Researcher: The target is a type II toxin-antitoxin system RelE/ParE family toxin from Alphaproteobacteria.

Target sequence: MTVRFTRRAIDDIARIFTYLDERSPAGAFSVKRALKRTIETIETFPMGGRVSGWKELRERPVSPYPYVVYWAVEGEDVLIIHIRHAARRPPE

Starting antibody Fv, with heavy (HC) and light (LC) chains each numbered sequentially: VH: QVQLQESGPGLVKPSQTLSLSCTVSGGSISSSDYYWSWIRQYPGKGLEWIGYIYYGDTTHYNPSLKSRITISQHTSENQFSLKLNSVTVADTAVYYCARMVELTPANSYFDIWGQGTMVTVSS VL: QSVLTQPPSASGSPGQSVTISCTGTSSDVGSFKYVSWYQHHPGKAPKLIISEVSKRPSGVPDRFSGSKSGNTASLTVSGLQAEDEAEYYCSSAVRIFLWVFGGGTKLTVL

Modelled complex:
Amino acid sequence: MTVRFTRRAIDDIARIFTYLDERSPAGAFSVKRALKRTIETIETFPMGGRVSGWKELRERPVSPYPYVVYWAVEGEDVLIIHIRHAARRPPE
Amino acid sequence: QVQLQESGPGLVKPSQTLSLSCTVSGGSISSSDYYWSWIRQYPGKGLEWIGYIYYGDTTHYNPSLKSRITISQHTSENQFSLKLNSVTVADTAVYYCARMVELTPANSYFDIWGQGTMVTVSS
Amino acid sequence: QSVLTQPPSASGSPGQSVTISCTGTSSDVGSFKYVSWYQHHPGKAPKLIISEVSKRPSGVPDRFSGSKSGNTASLTVSGLQAEDEAEYYCSSAVRIFLWVFGGGTKLTVL
């Protein structure tokens, strides 16, 4: 099982942690650890989490923080597609 | 306010390559918040998603057309382009560019569209 | 054939309400979760009128509303006005990196 990241997911991580590091380095560290544990759980149980649209698209919260990881299973690979704050929306 | 405008030739001969550009004004094509899409409408029929580009040259294409499509960014001109190889009469359509918002992989929509440009494939 | 099925036409008189359906019909597409709706006057840019099943973008009149039950999404246009005469398309993501549109509904205001 190989875990891969889309370009969007890489950018999501960078954006989230740039924001968090600026406000609270200790809080950012805690969220990083939770995210790492969440991705490890996804790697171990790729058909776990909640169905996020269709069967192969899954989501899981980065507990206890308000971030959600979205992934798809493609053969023997896990593709992390999106990591977002549960309330974030683009500017109108 | 962001606006999109298609440009390119209106007539293309069979077996040639269709080339279109979309100019973005009032916003940056280099934004990591948006995807830049091509969509077409057949005469008297519905819409078909062709593909998109995300900044950093990441592309995804409709599997039905994938072998014939290239979508590219032209950052200095704030443009993105479509090339469709080996066209036939079946590729005659109005071609739109559109900005796509992806809130989650299953929750997305096309929030800003160009006016469209008609492309006829004829000898 | 579209995996999202819409009636080809709909009509109503000024002031009435009309509902346009969008149903997932392909066995390869399970229940779609989110839908967006587009209004298209020929010769103009298509316009997003509903996103996320039921959300109206800024500037869209509140006489446009969206809903969904099971595999069927609905666009309702209340208080019909002449300018509502247009083509209406639903759209959804149906798998990772693939988007589809419904066949379109031509709304006539009588």

Modeller: All structures here are computed, and every change in binding reflects how a prediction rates the variant's interface, not a measurement.

Researcher: The first trial is HC D33I + HC Y54V. Asp33 forms salt bridges with target Arg15 and Arg88, and Tyr54 rests against target Arg7 and Arg8. What happens?

Modeller: The variant is expected to be a much weaker binder, and no reliable pose emerges. Removing both a complementary charge and a broad ring probably leaves these arginines poorly supported.

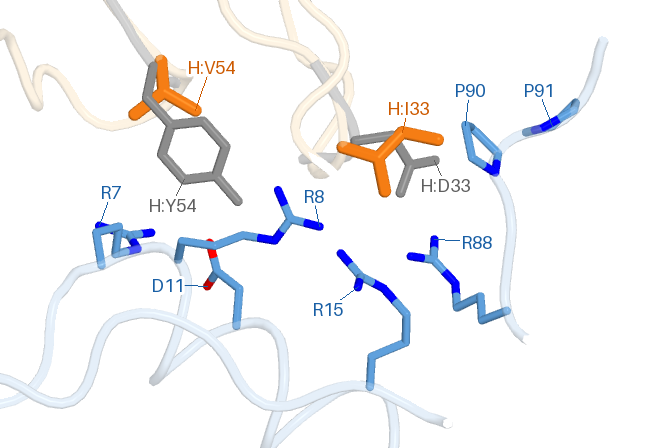
HC D33I + HC Y54V overlaid on the earlier pose near target Arg7, Arg8, Arg15 and Arg88, with old side chains gray, new ones orange and target residues blue. Here and below, any dashes link polar atoms that lie close in one sampled model; only those that persist from model to model count as bonds in the text.

Researcher: What about HC Y35W + HC G56D? Tyr35 only grazes target Arg8, and Gly56 target Arg7.

Modeller: Predicted binding is about the same. Trp35 remains peripheral, while Asp56 makes a backbone hydrogen bond with Arg7 but sits near the like-charged target Asp11. Gains and losses elsewhere may cancel, and neither substitution is kept.

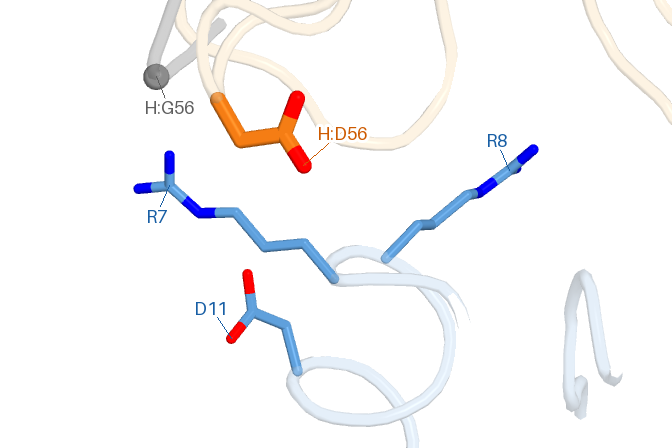
HC G56D near target Arg7, Arg8 and Asp11, with the old binder overlaid on the new pose.

Researcher: Next is HC D33Y + HC Y109E. Asp33 has its two salt bridges, and Tyr109 brushes target Pro90.

Modeller: A much weaker binder is expected, again without a dependable pose. Losing Asp33 is the common thread with the first trial, though the partner substitution could contribute.

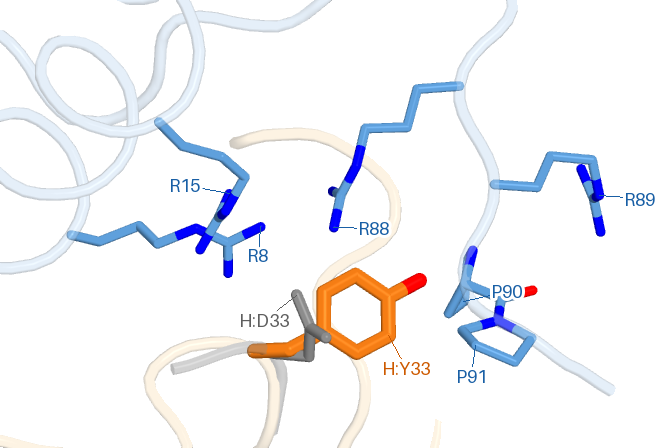
HC D33Y overlaid on the earlier pose near target Arg8, Arg15, Arg88 and Pro90.

Researcher: And HC T58E + HC L103E? Thr58 hardly reaches target Arg7. Leu103 lies against target Pro90 and makes a backbone hydrogen bond with target Arg84.

Modeller: This pair is expected to give a stronger binder and becomes the working design. Glu58 rests on target Thr6 and Arg7 and hydrogen-bonds to the Arg7 backbone. Glu103, in CDR-H3, keeps the backbone bond and adds a salt bridge to Arg84. Acids plausibly suit this arginine-rich surface, although the credit cannot be divided.

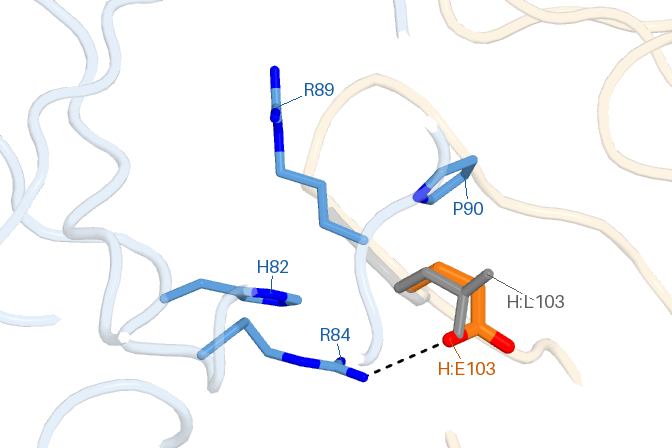
HC L103E near target His82, Arg84, Arg89 and Pro90.

Researcher: Now HC Y35H + HC T104F. Tyr35 skims target Arg8 and His82, and Thr104 sits against target Tyr70.

Modeller: The expectation is a far weaker binder. His35 still grazes Arg8, and Phe104 contacts target Tyr70 and Arg84, but HC Glu103 loses both its bonds to Arg84. The bulky ring may displace a more useful neighbour.

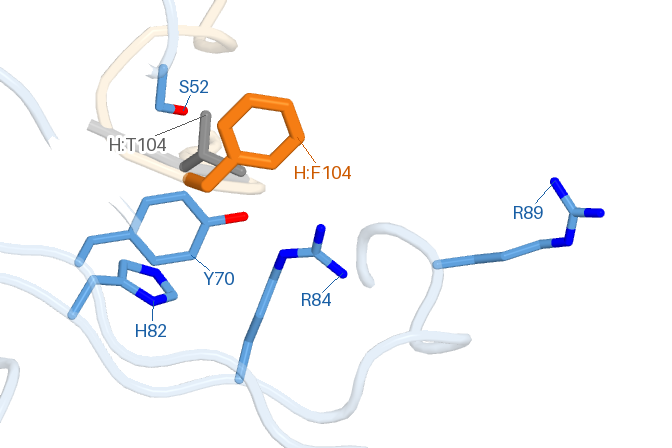
HC T104F near target Ser52, Tyr70, His82 and Arg84.

Researcher: How does HC Y55R + LC F32S fare? Tyr55 leans on and hydrogen-bonds to target Asp11, while Phe32 has no consistent contact.

Modeller: It is expected to be a stronger binder, so both substitutions join the working design. Arg55 forms a salt bridge with Asp11, despite lying near target Arg7, and HC Asp57 gains one with Arg7. LC Ser32 just reaches target Gly53. Charge pairing is a likely explanation, but neither substitution is isolated.

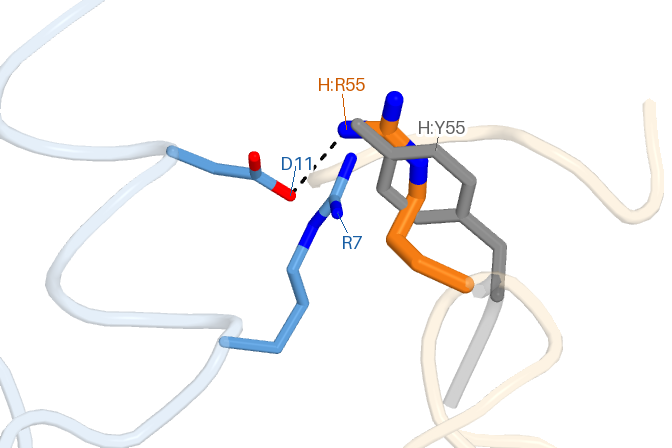
HC Y55R near target Arg7 and Asp11.

Researcher: What of HC S32Q alone? Ser32 contacts target Asp11 and hydrogen-bonds to target Arg15.

Modeller: Expected binding is essentially unchanged, and Ser32 stays. Glutamine preserves both interactions and also lies along Arg15, suggesting that a small polar residue already does the job.

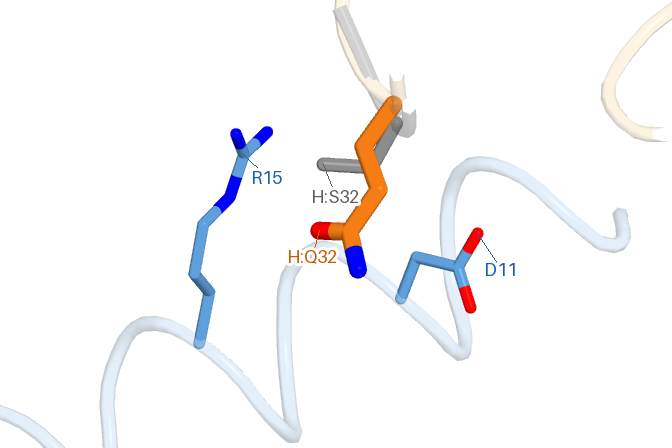
HC S32Q near target Asp11 and Arg15.

Researcher: Then HC N107L, where the asparagine makes no lasting contact with the target?

Modeller: The variant is expected to be neither a stronger nor a weaker binder, and is set aside. Leucine finds no partner either, so its hydrophobic surface probably goes unused.

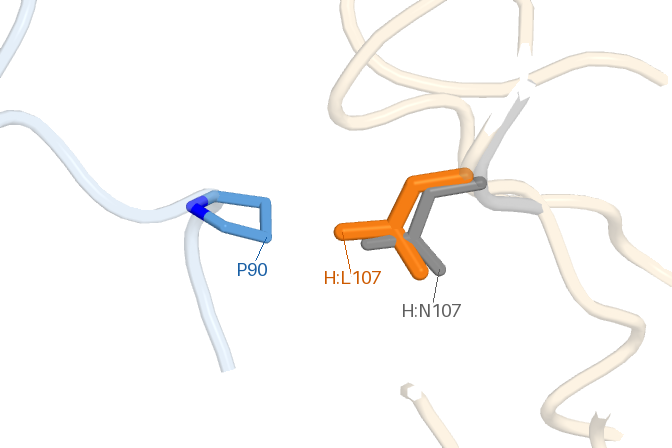
HC N107L shown with target Pro90.

Researcher: Consider HC S32D + LC V94F. Ser32 has its contacts with target Asp11 and Arg15, and Val94 makes a backbone hydrogen bond with target Trp54.

Modeller: Here a weaker binder is expected. Asp32 forms a salt bridge with Arg15, but Phe94 holds no steady contact, and LC Lys33 leaves target Gly53. Disturbing the light chain's hold on this target loop may outweigh the new charge pair.

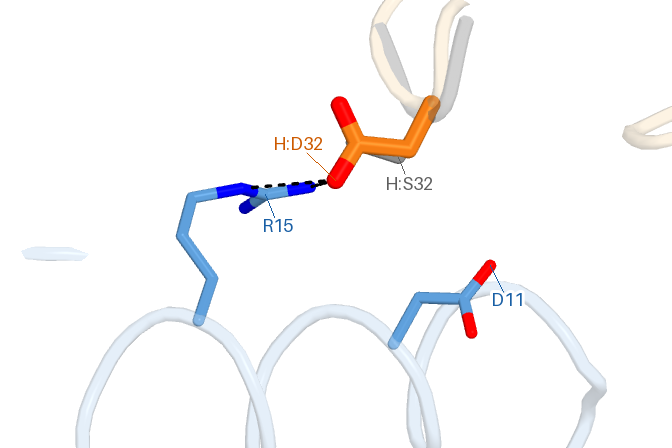
HC S32D near target Asp11 and Arg15.

Researcher: What follows from HC A106I + LC R95V? Ala106 nestles against target Trp54, which Arg95 touches only lightly.

Modeller: The result is expected to be a much weaker binder, and its pose changes. Ile106 now meets target Phe17 and Thr18, and Val95 target Phe5 and Ile10. The original site may lack room for a branched residue at HC 106, though losing Arg95 could also matter.

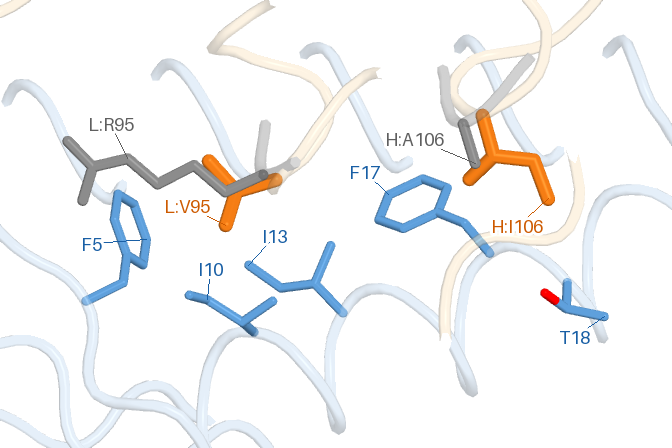
HC A106I + LC R95V near target Phe5, Ile10, Phe17 and Thr18, with the old binder overlaid on the new pose.

Researcher: And HC D33T + LC R95W? In the working design, Asp33 only brushes target Arg8 and Arg15, and Arg95 target Trp54.

Modeller: Again the prediction is a far weaker binder in a different pose. Thr33 has no stable contact, and Trp95 lands on target Ile10. Both hydrophobic replacements of LC Arg95 accompany such a move, so they may favor a competing site, but neither comes alone.

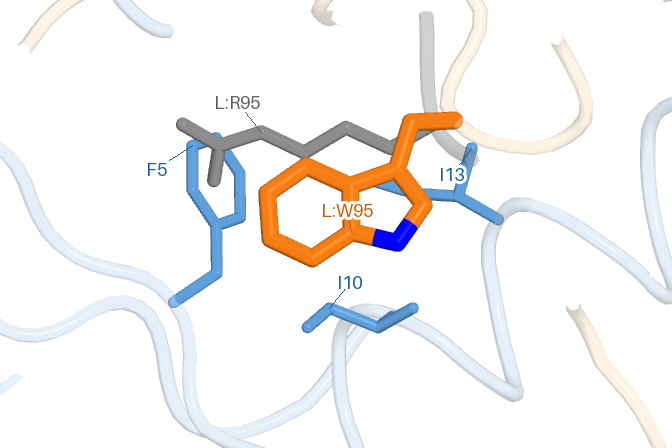
LC R95W near target Phe5, Ile10 and Ile13, with the old binder overlaid on the new pose.

Researcher: Next is HC E102M. Glu102 lies against target His82 and hydrogen-bonds to it.

Modeller: This one is expected to be a stronger binder and becomes the working design. Met102 makes only glancing contact with target Arg8, Ile81 and His82, which does not explain the gain. Elsewhere, HC Asp33 regains its salt bridge with target Arg15, while HC Asp57 trades its bridge with target Arg7 for packing. The benefit may be indirect.

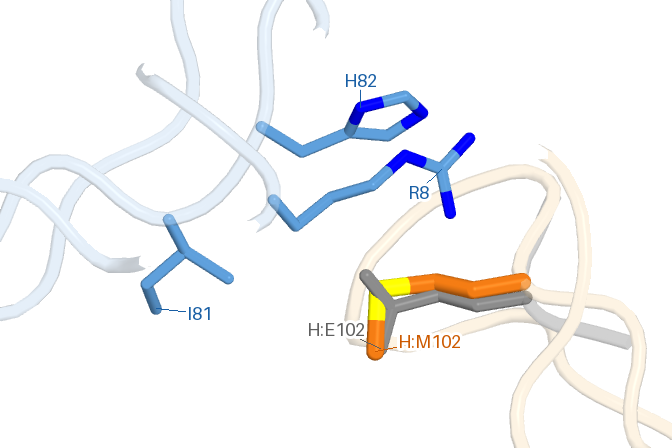
HC E102M near target Arg8, Ile81 and His82.

Researcher: What about HC E58S + LC S32F? Glu58 rests on target Thr6 and hydrogen-bonds to the backbone of target Arg7 and Arg8. LC Ser32 skims target Gly53.

Modeller: A much weaker binder is expected, with no trustworthy pose. Serine is probably too short to reach those backbone groups. The returning phenylalanine may share the blame, since both positions change together.

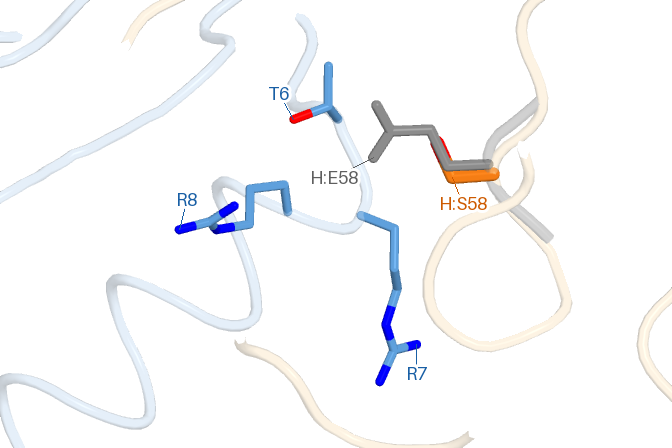
HC E58S overlaid on the earlier pose near target Thr6, Arg7 and Arg8.

Researcher: And HC D57R, where the aspartate lies against target Arg7?

Modeller: That is expected to be a weaker binder. Arg57 keeps the contact but puts two positive charges together, so repulsion is the likely cost. HC Glu103 also loses a backbone hydrogen bond with target His82.

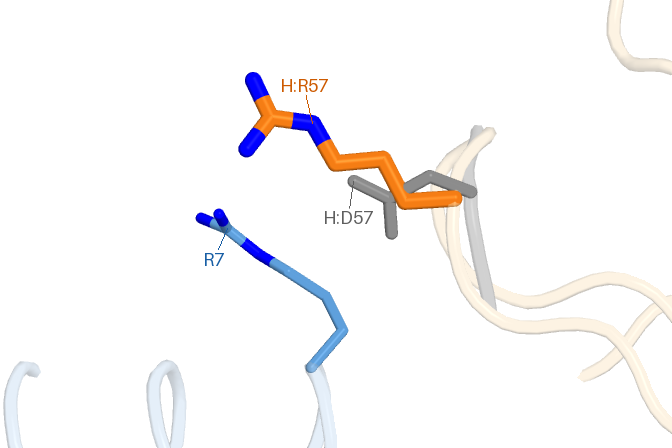
HC D57R near target Arg7.

Researcher: Now HC D33Y + LC F97L. Asp33 pairs with target Arg15, and Phe97 covers target Leu79 and Ile81.

Modeller: The variant is expected to be a far weaker binder. Tyr33 makes a backbone hydrogen bond with target Arg8 and touches target Pro90, but the salt bridge is gone, and Leu97 loses hold of the hydrophobic patch. Either loss could be responsible.

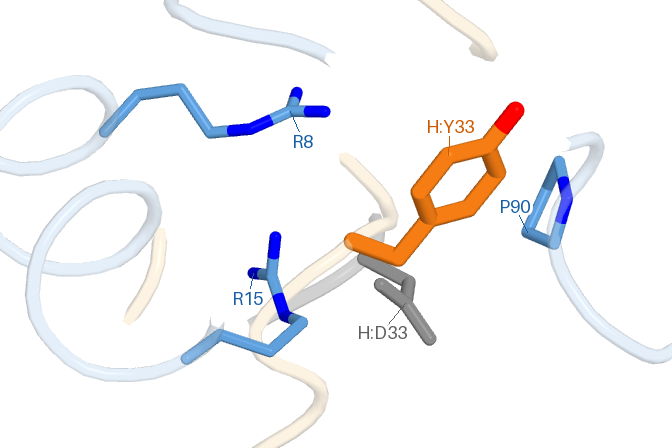
HC D33Y near target Arg8, Arg15 and Pro90.

Researcher: Which design is best overall?

Modeller: The one carrying HC Y55R + HC T58E + HC E102M + HC L103E + LC F32S. It is expected to be a much stronger binder than the start, and its interface is confidently predicted.

Final sequence: VH: QVQLQESGPGLVKPSQTLSLSCTVSGGSISSSDYYWSWIRQYPGKGLEWIGYIYRGDETHYNPSLKSRITISQHTSENQFSLKLNSVTVADTAVYYCARMVMETPANSYFDIWGQGTMVTVSS VL: QSVLTQPPSASGSPGQSVTISCTGTSSDVGSSKYVSWYQHHPGKAPKLIISEVSKRPSGVPDRFSGSKSGNTASLTVSGLQAEDEAEYYCSSAVRIFLWVFGGGTKLTVL

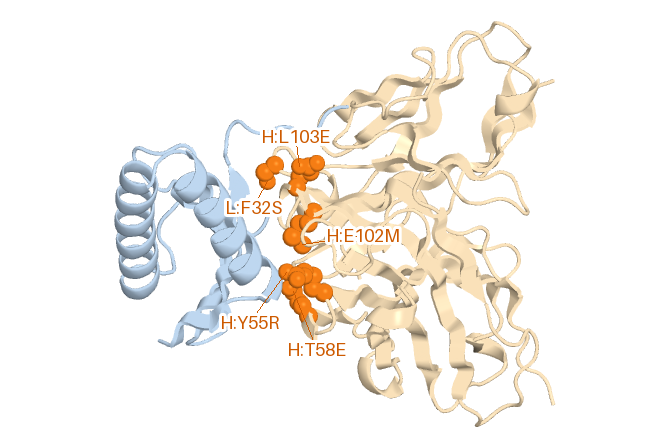
The whole final complex, with the target pale blue, the binder pale orange and side chains that differ from the start as orange spheres.

Researcher: So what does this target want from a binder?

Modeller: Along the target helix bearing Arg7, Arg8, Asp11 and Arg15, the predictions favor matched charges: HC Asp33 for Arg15, HC Arg55 for Asp11, and HC Asp57 beside Arg7. HC Glu58 reaches the backbone, HC Tyr35 and Tyr54 lie against the arginines, and HC 32 takes a neutral polar residue.

On the target's strands, they favor HC Glu103 pairing with Arg84, methionine over glutamate at HC 102, and compact HC Thr104 and Pro105 against Tyr70. Hydrophobic LC Ile96 covers target Leu57 and Ala72, and LC Phe97 covers Leu79 and Ile81. Target Trp54 is held by small HC Ala106 and LC Ala93, with a backbone bond from LC Val94.

The predictions disfavor a positive charge at HC 57. With less certainty, because the substitutions come in pairs, they also disfavor replacing HC Asp33 or LC Arg95, enlarging HC 104, HC 106 or LC 94, and shrinking HC Tyr54, HC Glu58 or LC Phe97.